How does a small protein grip a surface where exposed backbone lies beside a mixture of acidic and basic side chains? That is the problem posed by this site on a DUF4440 domain-containing protein from Pseudomonadota. It offers a strand and a neighboring helix, and any polar group that a binder covers there needs a partner to replace the water it loses. All structures and binding outcomes described here are computed predictions, and none comes from an experiment.

The target sequence is: MNTTTTPATPIKTEITLWDLEERFWTQGAESARQMTAENAIFVYPYPAGFLQGDAIGQSSDVSQRWRSVVMSERYITRKGGIAVVAYRVSAEREGVPLYTALCTSTYMKDDATWLRLSHQQTPLP

The starting design, a minibinder of 78 residues, is: SLTPNRRPLNPRDFDVTGLDLRKLRIFLDVDPPGVPSIAIEYGNIVVRVPIDDANDPAEAARAVEHALKMLKAIAAAQ

Structure prediction before any mutation:
């Protein structure tokens, strides 16, 4: 148990799983790599398909930085150090039609944050 | 919010026509290591729009209006 002290407030700065998932879409490959577990598995629509480990950081589909993202129909389940988020995404960037998909990500707790173990997108027409 | 580097913005400063203000929260999120962003929460909907300069109030305002436009489109479809 952490001690409480009056001069240092017990400020617990936690980025929520939803903040992490939003940043996954908007902040590009470098930020995604920092939040992704070693040997994580991503499943993207073809042609990217299945990506694992270093292939995730090398994929142009994962490296895209969306200008804005909306997440709706959000679900979360959490058990121990594992959490799963599921949601509908609407993402846009200049010169690309609005992209919509149903998505999941699985996170593993790592100290004060979470690392993404898997991510999957099911595009909507 | 559980993120202390989120600065709430006043929804009344923006075009919130048609939205339930009781559900609406707007933030300027400047928490490293991410890029600064406008973040909006509205019921079970969240919107995020990155910005280049968190200290530029005109850019922040434009990003909020863009995020609200996206929110209104999605909320109307549901």
């Amino acid at each position: 148990m952490n001690t409480t002290t009056t001069p240092a407030t017990p400020i617990k700065t936690e980025i929520t799983l939803w903040d992490l998932e939003e940043r996954f879409w908007t902040q590009g490959a470098e930020s995604a790599r920092q939040m992704t577990a070693e040997n994580a598995i991503f499943v993207y629509p073809y042609p990217a398909g299945f990506l694992q480990g270093d292939a995730i950081g090398q994929s142009s589909d994962v490296s895209q930085r969306w200008r804005s993202v909306v997440m709706s129909e959000r679900y979360i389940t959490r058990k121990g150090g594992i959490a799963v988020v599921a949601y509908r995404v609407s993402a846009e960037r200049e010169g690309v039609p609005l992209y919509t998909a149903l998505c999941t990500s699985t996170y593993m707790k790592d100290d004060a944050t979470w690392l993404r173990l898997s991510h999957q997108q099911t595009p909507l027409p | 919010s559980l993120t202390p580097n989120r600065r709430p913005l006043n929804p009344r400063d923006f075009d919130v026509t048609g939205l339930d203000l009781r559900k609406l929260r707007i933030f300027l999120d400047v928490d490293p290591p991410g890029v600064p962003s406008i973040a909006i929460e509205y019921g079970n909907i969240v919107v995020r729009v990155p910005i280049d300069d968190a200290n530029d109030p005109a850019e922040a305002a434009r990003a909020v209006e863009h995020a609200l436009k996206m929110l209104k489109a999605i909320a109307a479809a549901q």

In the starting model, the binder's third strand pairs with the target strand, with backbone hydrogen bonds from binder V46 to target M71 and from binder R48 to target V69. The binder's helix covers target V70 and E92, while its N-terminal loop lies along the target helix. Each variant makes one swap in the baseline, the best design so far. Swaps always refer to binder residues.

What happens when D31E lengthens an acidic side chain in a binder loop? Predicted affinity is lower, and the starting design remains the baseline. D31 only grazes target I15 and R23, and the glutamate variant cannot be placed reliably on the target. Such faint original contacts do not explain the loss.

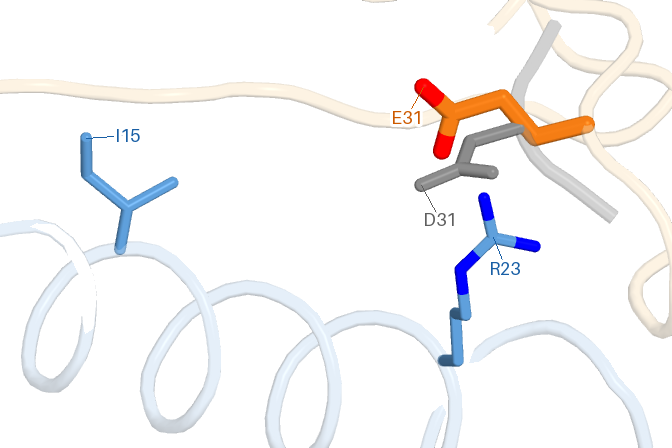
The D31E swap near target I15 and R23, with the old side chain in gray, the new one in orange and target residues in blue. Only one of the repeated predictions is pictured each time, with dashes for its possible hydrogen bonds; some don't hold up in repeat predictions, and the text doesn't count them.

How does the design fare with I74V, in the binder's helix? Predicted binding is greatly improved, and V74 joins the baseline. Both isoleucine and valine rest against target V70, so the gain comes without a new partner. Valine is one carbon smaller and may let the helix settle more comfortably over the target strand.

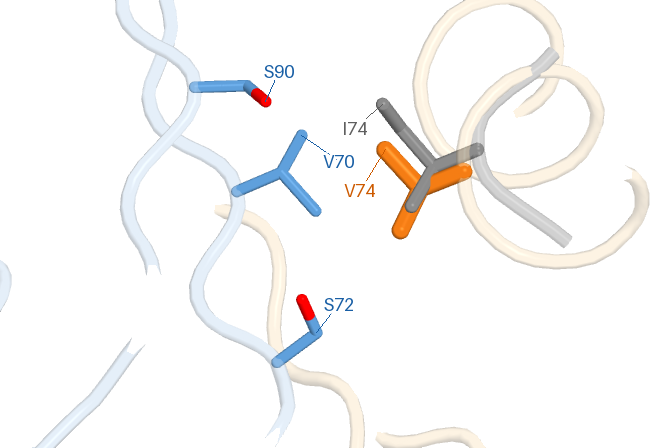
The I74V swap beside target V70, S72 and S90.

What does H66N do, earlier in the same helix? Predicted affinity decreases, so histidine stays. H66 forms a hydrogen bond with target E92, whereas the shorter asparagine merely brushes target S68 and E92. Binder V35 gains a contact with target Q27, but this apparently does not make up for the missing bond.

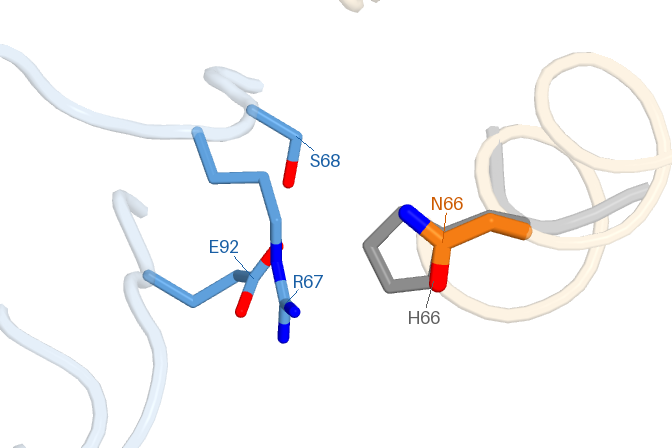
The H66N swap with target R67, S68 and E92.

What follows when N44L puts leucine in the loop before the third strand? Predicted binding is sharply reduced, and the swap is dropped. N44 lies against target R74 and hydrogen-bonds with it, using both its own backbone and that of the arginine. Leucine is similar in size but lacks the side-chain amide, a likely reason why the model finds no dependable arrangement for this complex.

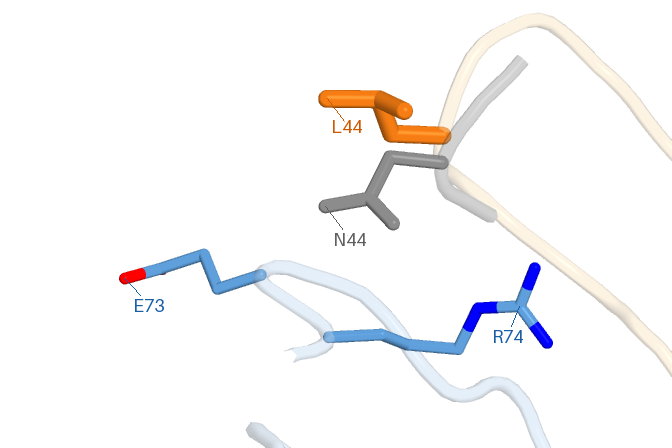
The N44L swap next to target E73 and R74.

How does N5Q, in the binder's N-terminal loop, compare with the baseline? Predicted binding is essentially unchanged, and N5 is retained. Asparagine touches target P10, while the longer glutamine only skims target P10, I11 and T13. The original contact seems to contribute little.

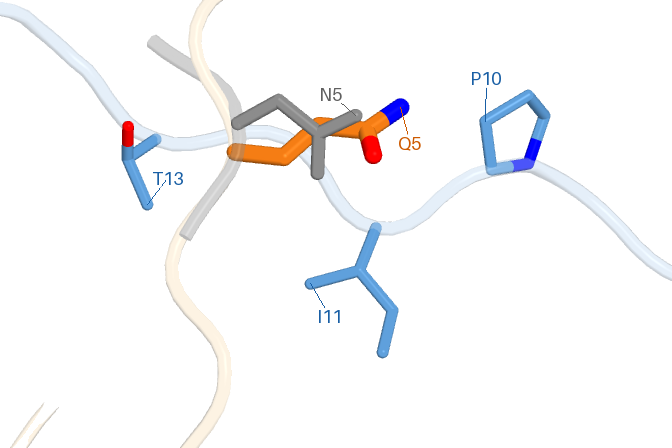
The N5Q swap alongside target P10, I11 and T13.

What if the same position takes a negative charge through N5D? Predicted affinity stays about level, and the baseline stands. Aspartate keeps the contact with target P10 and adds a salt bridge to target K12. An ion pair in a loop may earn little if water already satisfies both charges.

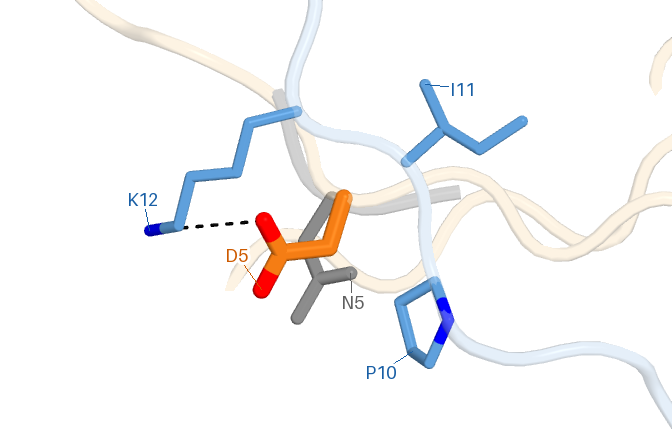
The N5D swap near target P10, I11 and K12.

Where does N44M, with its flexible, unbranched side chain, leave the design? This variant is far inferior by the score and is set aside. The hydrogen bonds and close fit between binder N44 and target R74 give way to a complex that cannot be modelled with confidence. Taken with the leucine result, this suggests that the position needs polar chemistry, which neither nonpolar shape supplies.

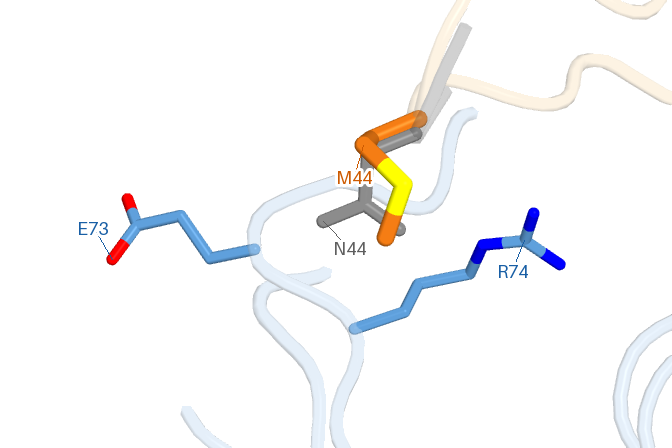
The N44M swap beside target E73 and R74.

What comes of N5E, which places a longer acid in the N-terminal loop? There is no appreciable change in predicted affinity, so asparagine remains. Glutamate touches target P10, as N5 does, and also reaches target K12. With amides and acids of both lengths faring alike, position 5 appears tolerant.

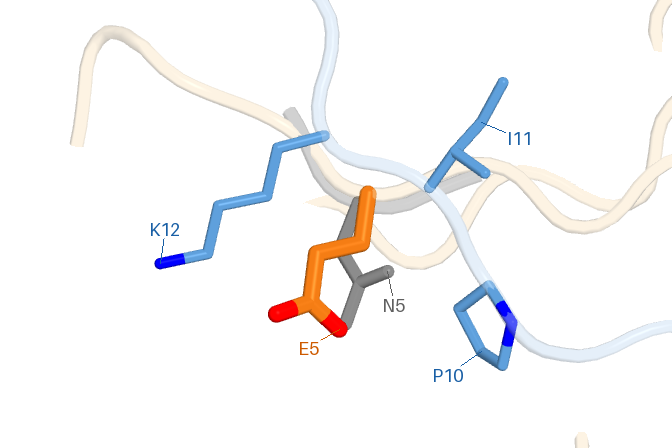
The N5E swap with target P10, I11 and K12.

How does the interface respond to R48E, a charge reversal in the third strand? Predicted affinity is much lower, and arginine is kept. R48 forms salt bridges with target D19 and E22 and lies against target E22, R23 and T26, despite sharing a charge with R23. Glutamate preserves the backbone bond to target V69 and the contact with target T26, but the bridges disappear and the binder shifts. Its negative charge now sits near target E22, so attraction has probably turned to repulsion.

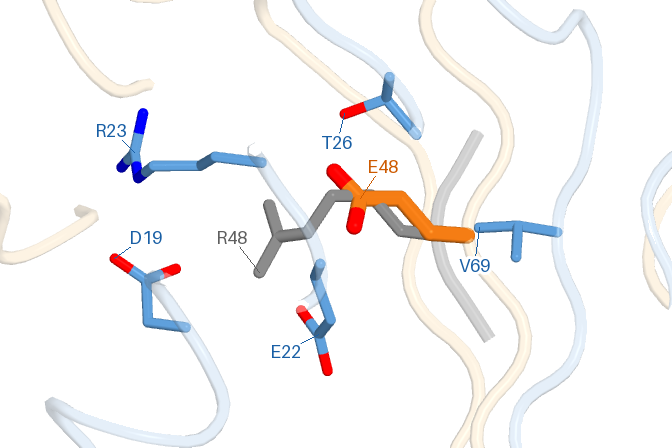
The R48E swap among target D19, E22, R23, T26 and V69.

What is the effect of P50L, farther along that strand? Predicted affinity increases, and L50 is carried forward with V74. Proline contacts target T26; leucine does too, while also nestling against target R67 and forming hydrogen bonds to it through its backbone. Unlike proline, leucine has a backbone NH, which plausibly lets the strand pairing extend. As the binder repositions, its D52 gains a salt bridge to target R67 and its M70 meets target S68, although its R48 loses the bridge to target D19.

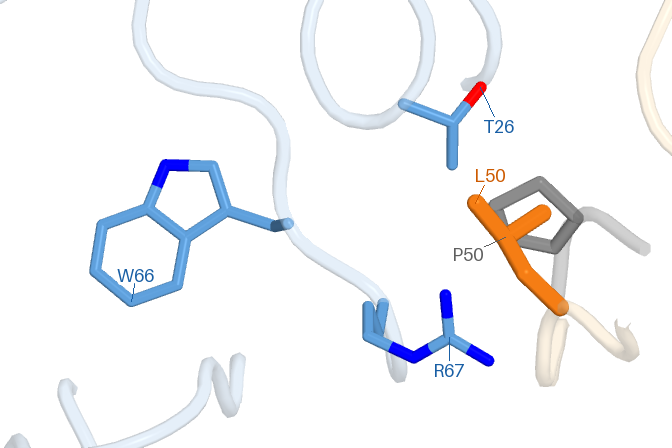
The P50L swap next to target T26, W66 and R67.

What happens when K69R exchanges one basic residue for another in the binder's helix? Predicted binding is effectively unchanged, and lysine stays. Neither side chain makes a persistent contact with the target, which fits the neutral result.

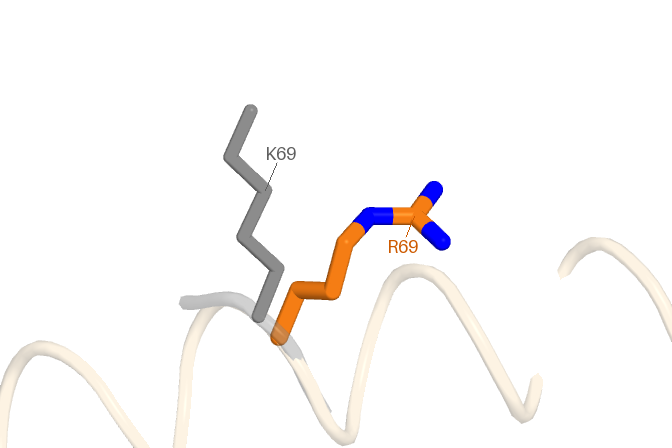
The K69R swap, with no target residue close enough to be drawn.

How does V74M compare with the baseline? Predicted binding is reduced, so valine remains. Methionine keeps valine's contact with target V70 and extends to target S72, yet the extra reach brings no benefit. Since valine outperforms both isoleucine and methionine, this spot seems to suit a compact hydrophobic side chain.

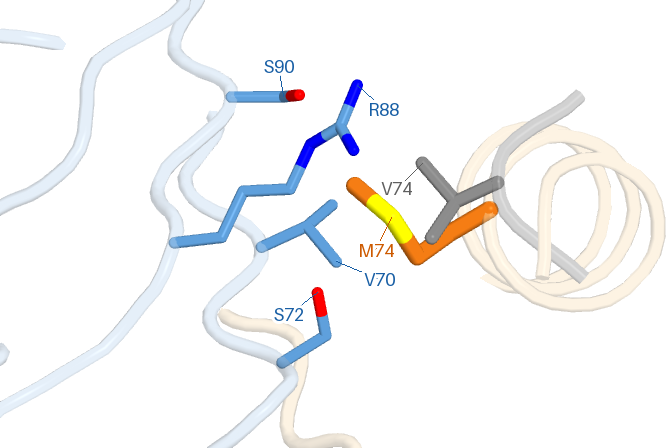
The V74M swap near target V70, S72, R88 and S90.

What does G43D do by adding an acid to the loop beside binder N44? Predicted affinity is about the same, and the swap is not adopted. Aspartate could in principle pair with target R74, but like glycine it makes only glancing contact. Opposite charges in the same neighborhood do not guarantee a salt bridge.

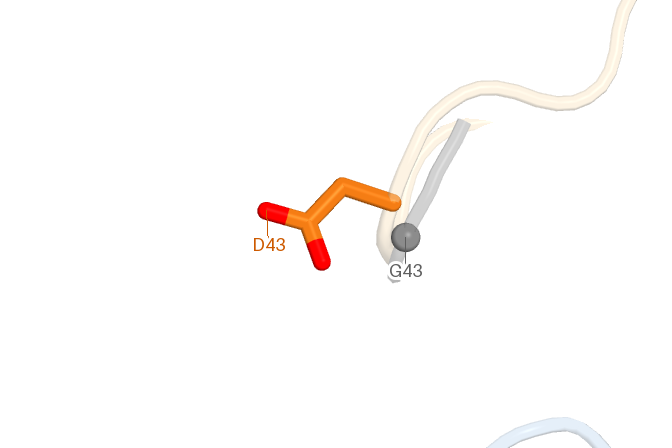
The G43D swap, with no target residue near enough to appear.

What results when V46Y brings an aromatic ring into the third strand? The variant is inferior by the score, and the baseline keeps valine. Both residues maintain the backbone bond to target M71 and sit against that residue, but tyrosine trades valine's contact with target R74 for one with target E22. The larger ring may fit less well between the target's strand and helix.

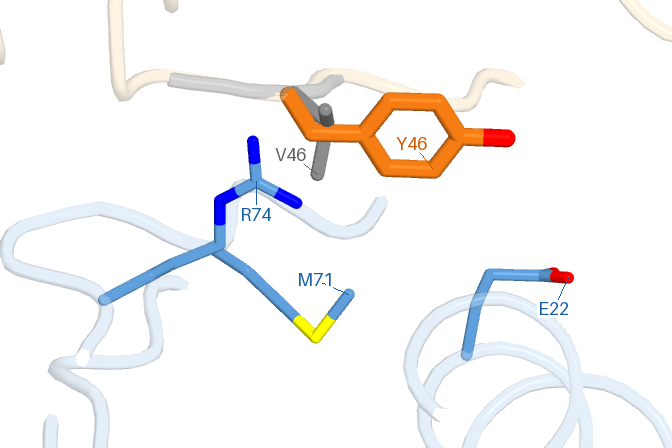
The V46Y swap with target E22, M71 and R74.

How does the design respond when D31P puts proline in a binder loop? Predicted binding is roughly unchanged, and D31 stays. In the current baseline, this aspartate forms a salt bridge with target R23, whereas proline has no lasting contact with the target. The bridge therefore seems dispensable, and the earlier loss with glutamate remains unexplained.

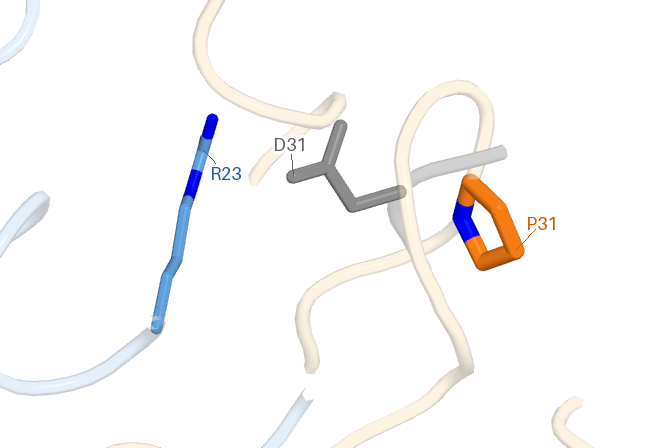
The D31P swap near target R23.

What follows from T3Y, close to the binder's N terminus? Predicted affinity is higher, and Y3 enters the baseline. Threonine has no consistent target contact at this stage, while tyrosine lies against target D19 and hydrogen-bonds to target R23. Nearby, the backbone of binder S1 gains a hydrogen bond to target T16, and binder L2 gains both a backbone bond and close contact with target D19. The ring may help anchor this whole segment along the target helix.

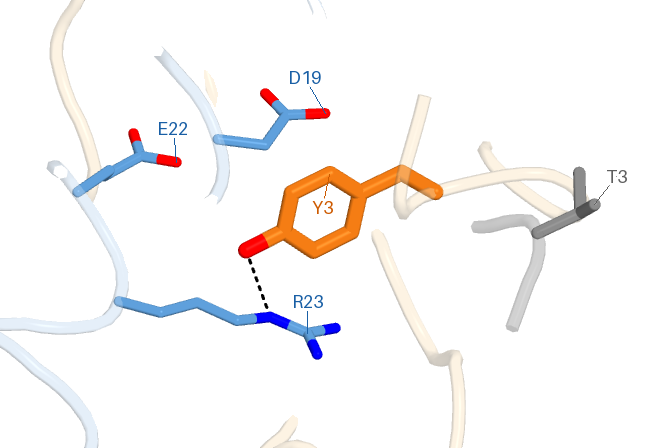
The T3Y swap beside target D19, E22 and R23, with the old binder superimposed on the new pose.

What happens when R48D places a short acid in the third strand? Predicted affinity decreases, and arginine stays. The backbone bond to target V69 survives, but the salt bridge with target E22 is replaced by neighboring negative charges. The binder shifts, gaining a hydrogen bond from its N44 to target R74 while its S1 and L2 lose their hold on target T16 and D19. As with glutamate, a charge mismatch is the likely cause.

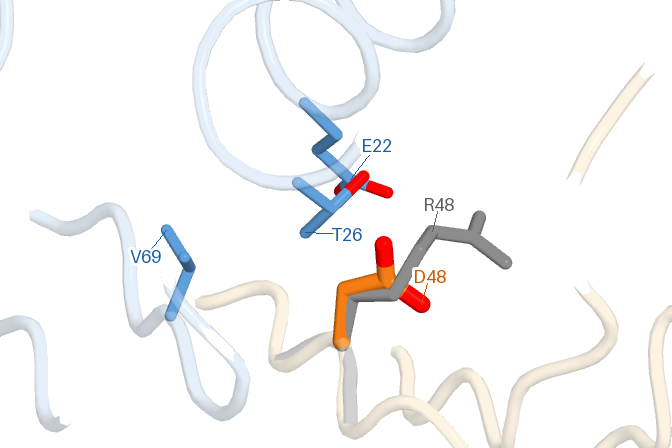
The R48D swap with target E22, T26 and V69, with the old binder superimposed on the new pose.

The best design overall combines I74V, P50L and T3Y. Its predicted affinity is far higher than that of the start, and its interface is modelled with confidence.

Its sequence is: SLYPNRRPLNPRDFDVTGLDLRKLRIFLDVDPPGVPSIAIEYGNIVVRVLIDDANDPAEAARAVEHALKMLKAVAAAQ

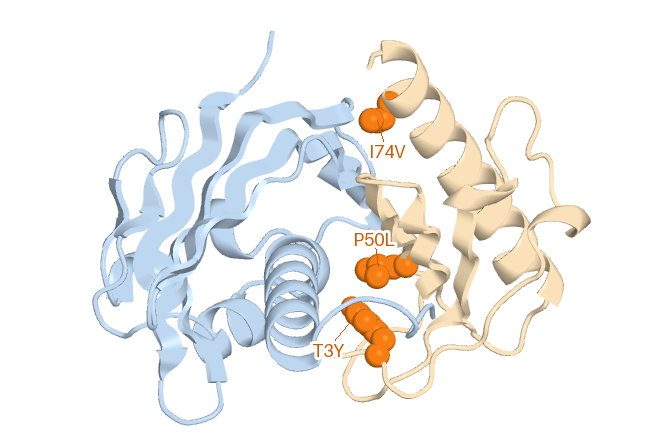
The whole final complex, with the target in pale blue, the binder in pale orange and the side chains that differ from the start as orange spheres.

Against this target, the predictions favor a binder strand whose positions 46, 48 and 50 pair with the backbone of target M71, V69 and R67. The preferred side chains are a compact valine at 46, a positive arginine at 48 facing target E22, and leucine at 50, which offers both nonpolar contact and a backbone NH. Just before the strand, an asparagine at 44 holds target R74.

Around this core, the models favor a small hydrophobic residue at binder position 74 over target V70, a histidine at 66 that reaches target E92, and a tyrosine at 3 against target D19 and R23. They argue against acids at binder position 48, nonpolar replacements at 44, extra bulk at 46 or 74, proline at 50, asparagine at 66 and glutamate at 31. The swaps tried at binder positions 5, 43 and 69 make little predicted difference, even when one adds a salt bridge.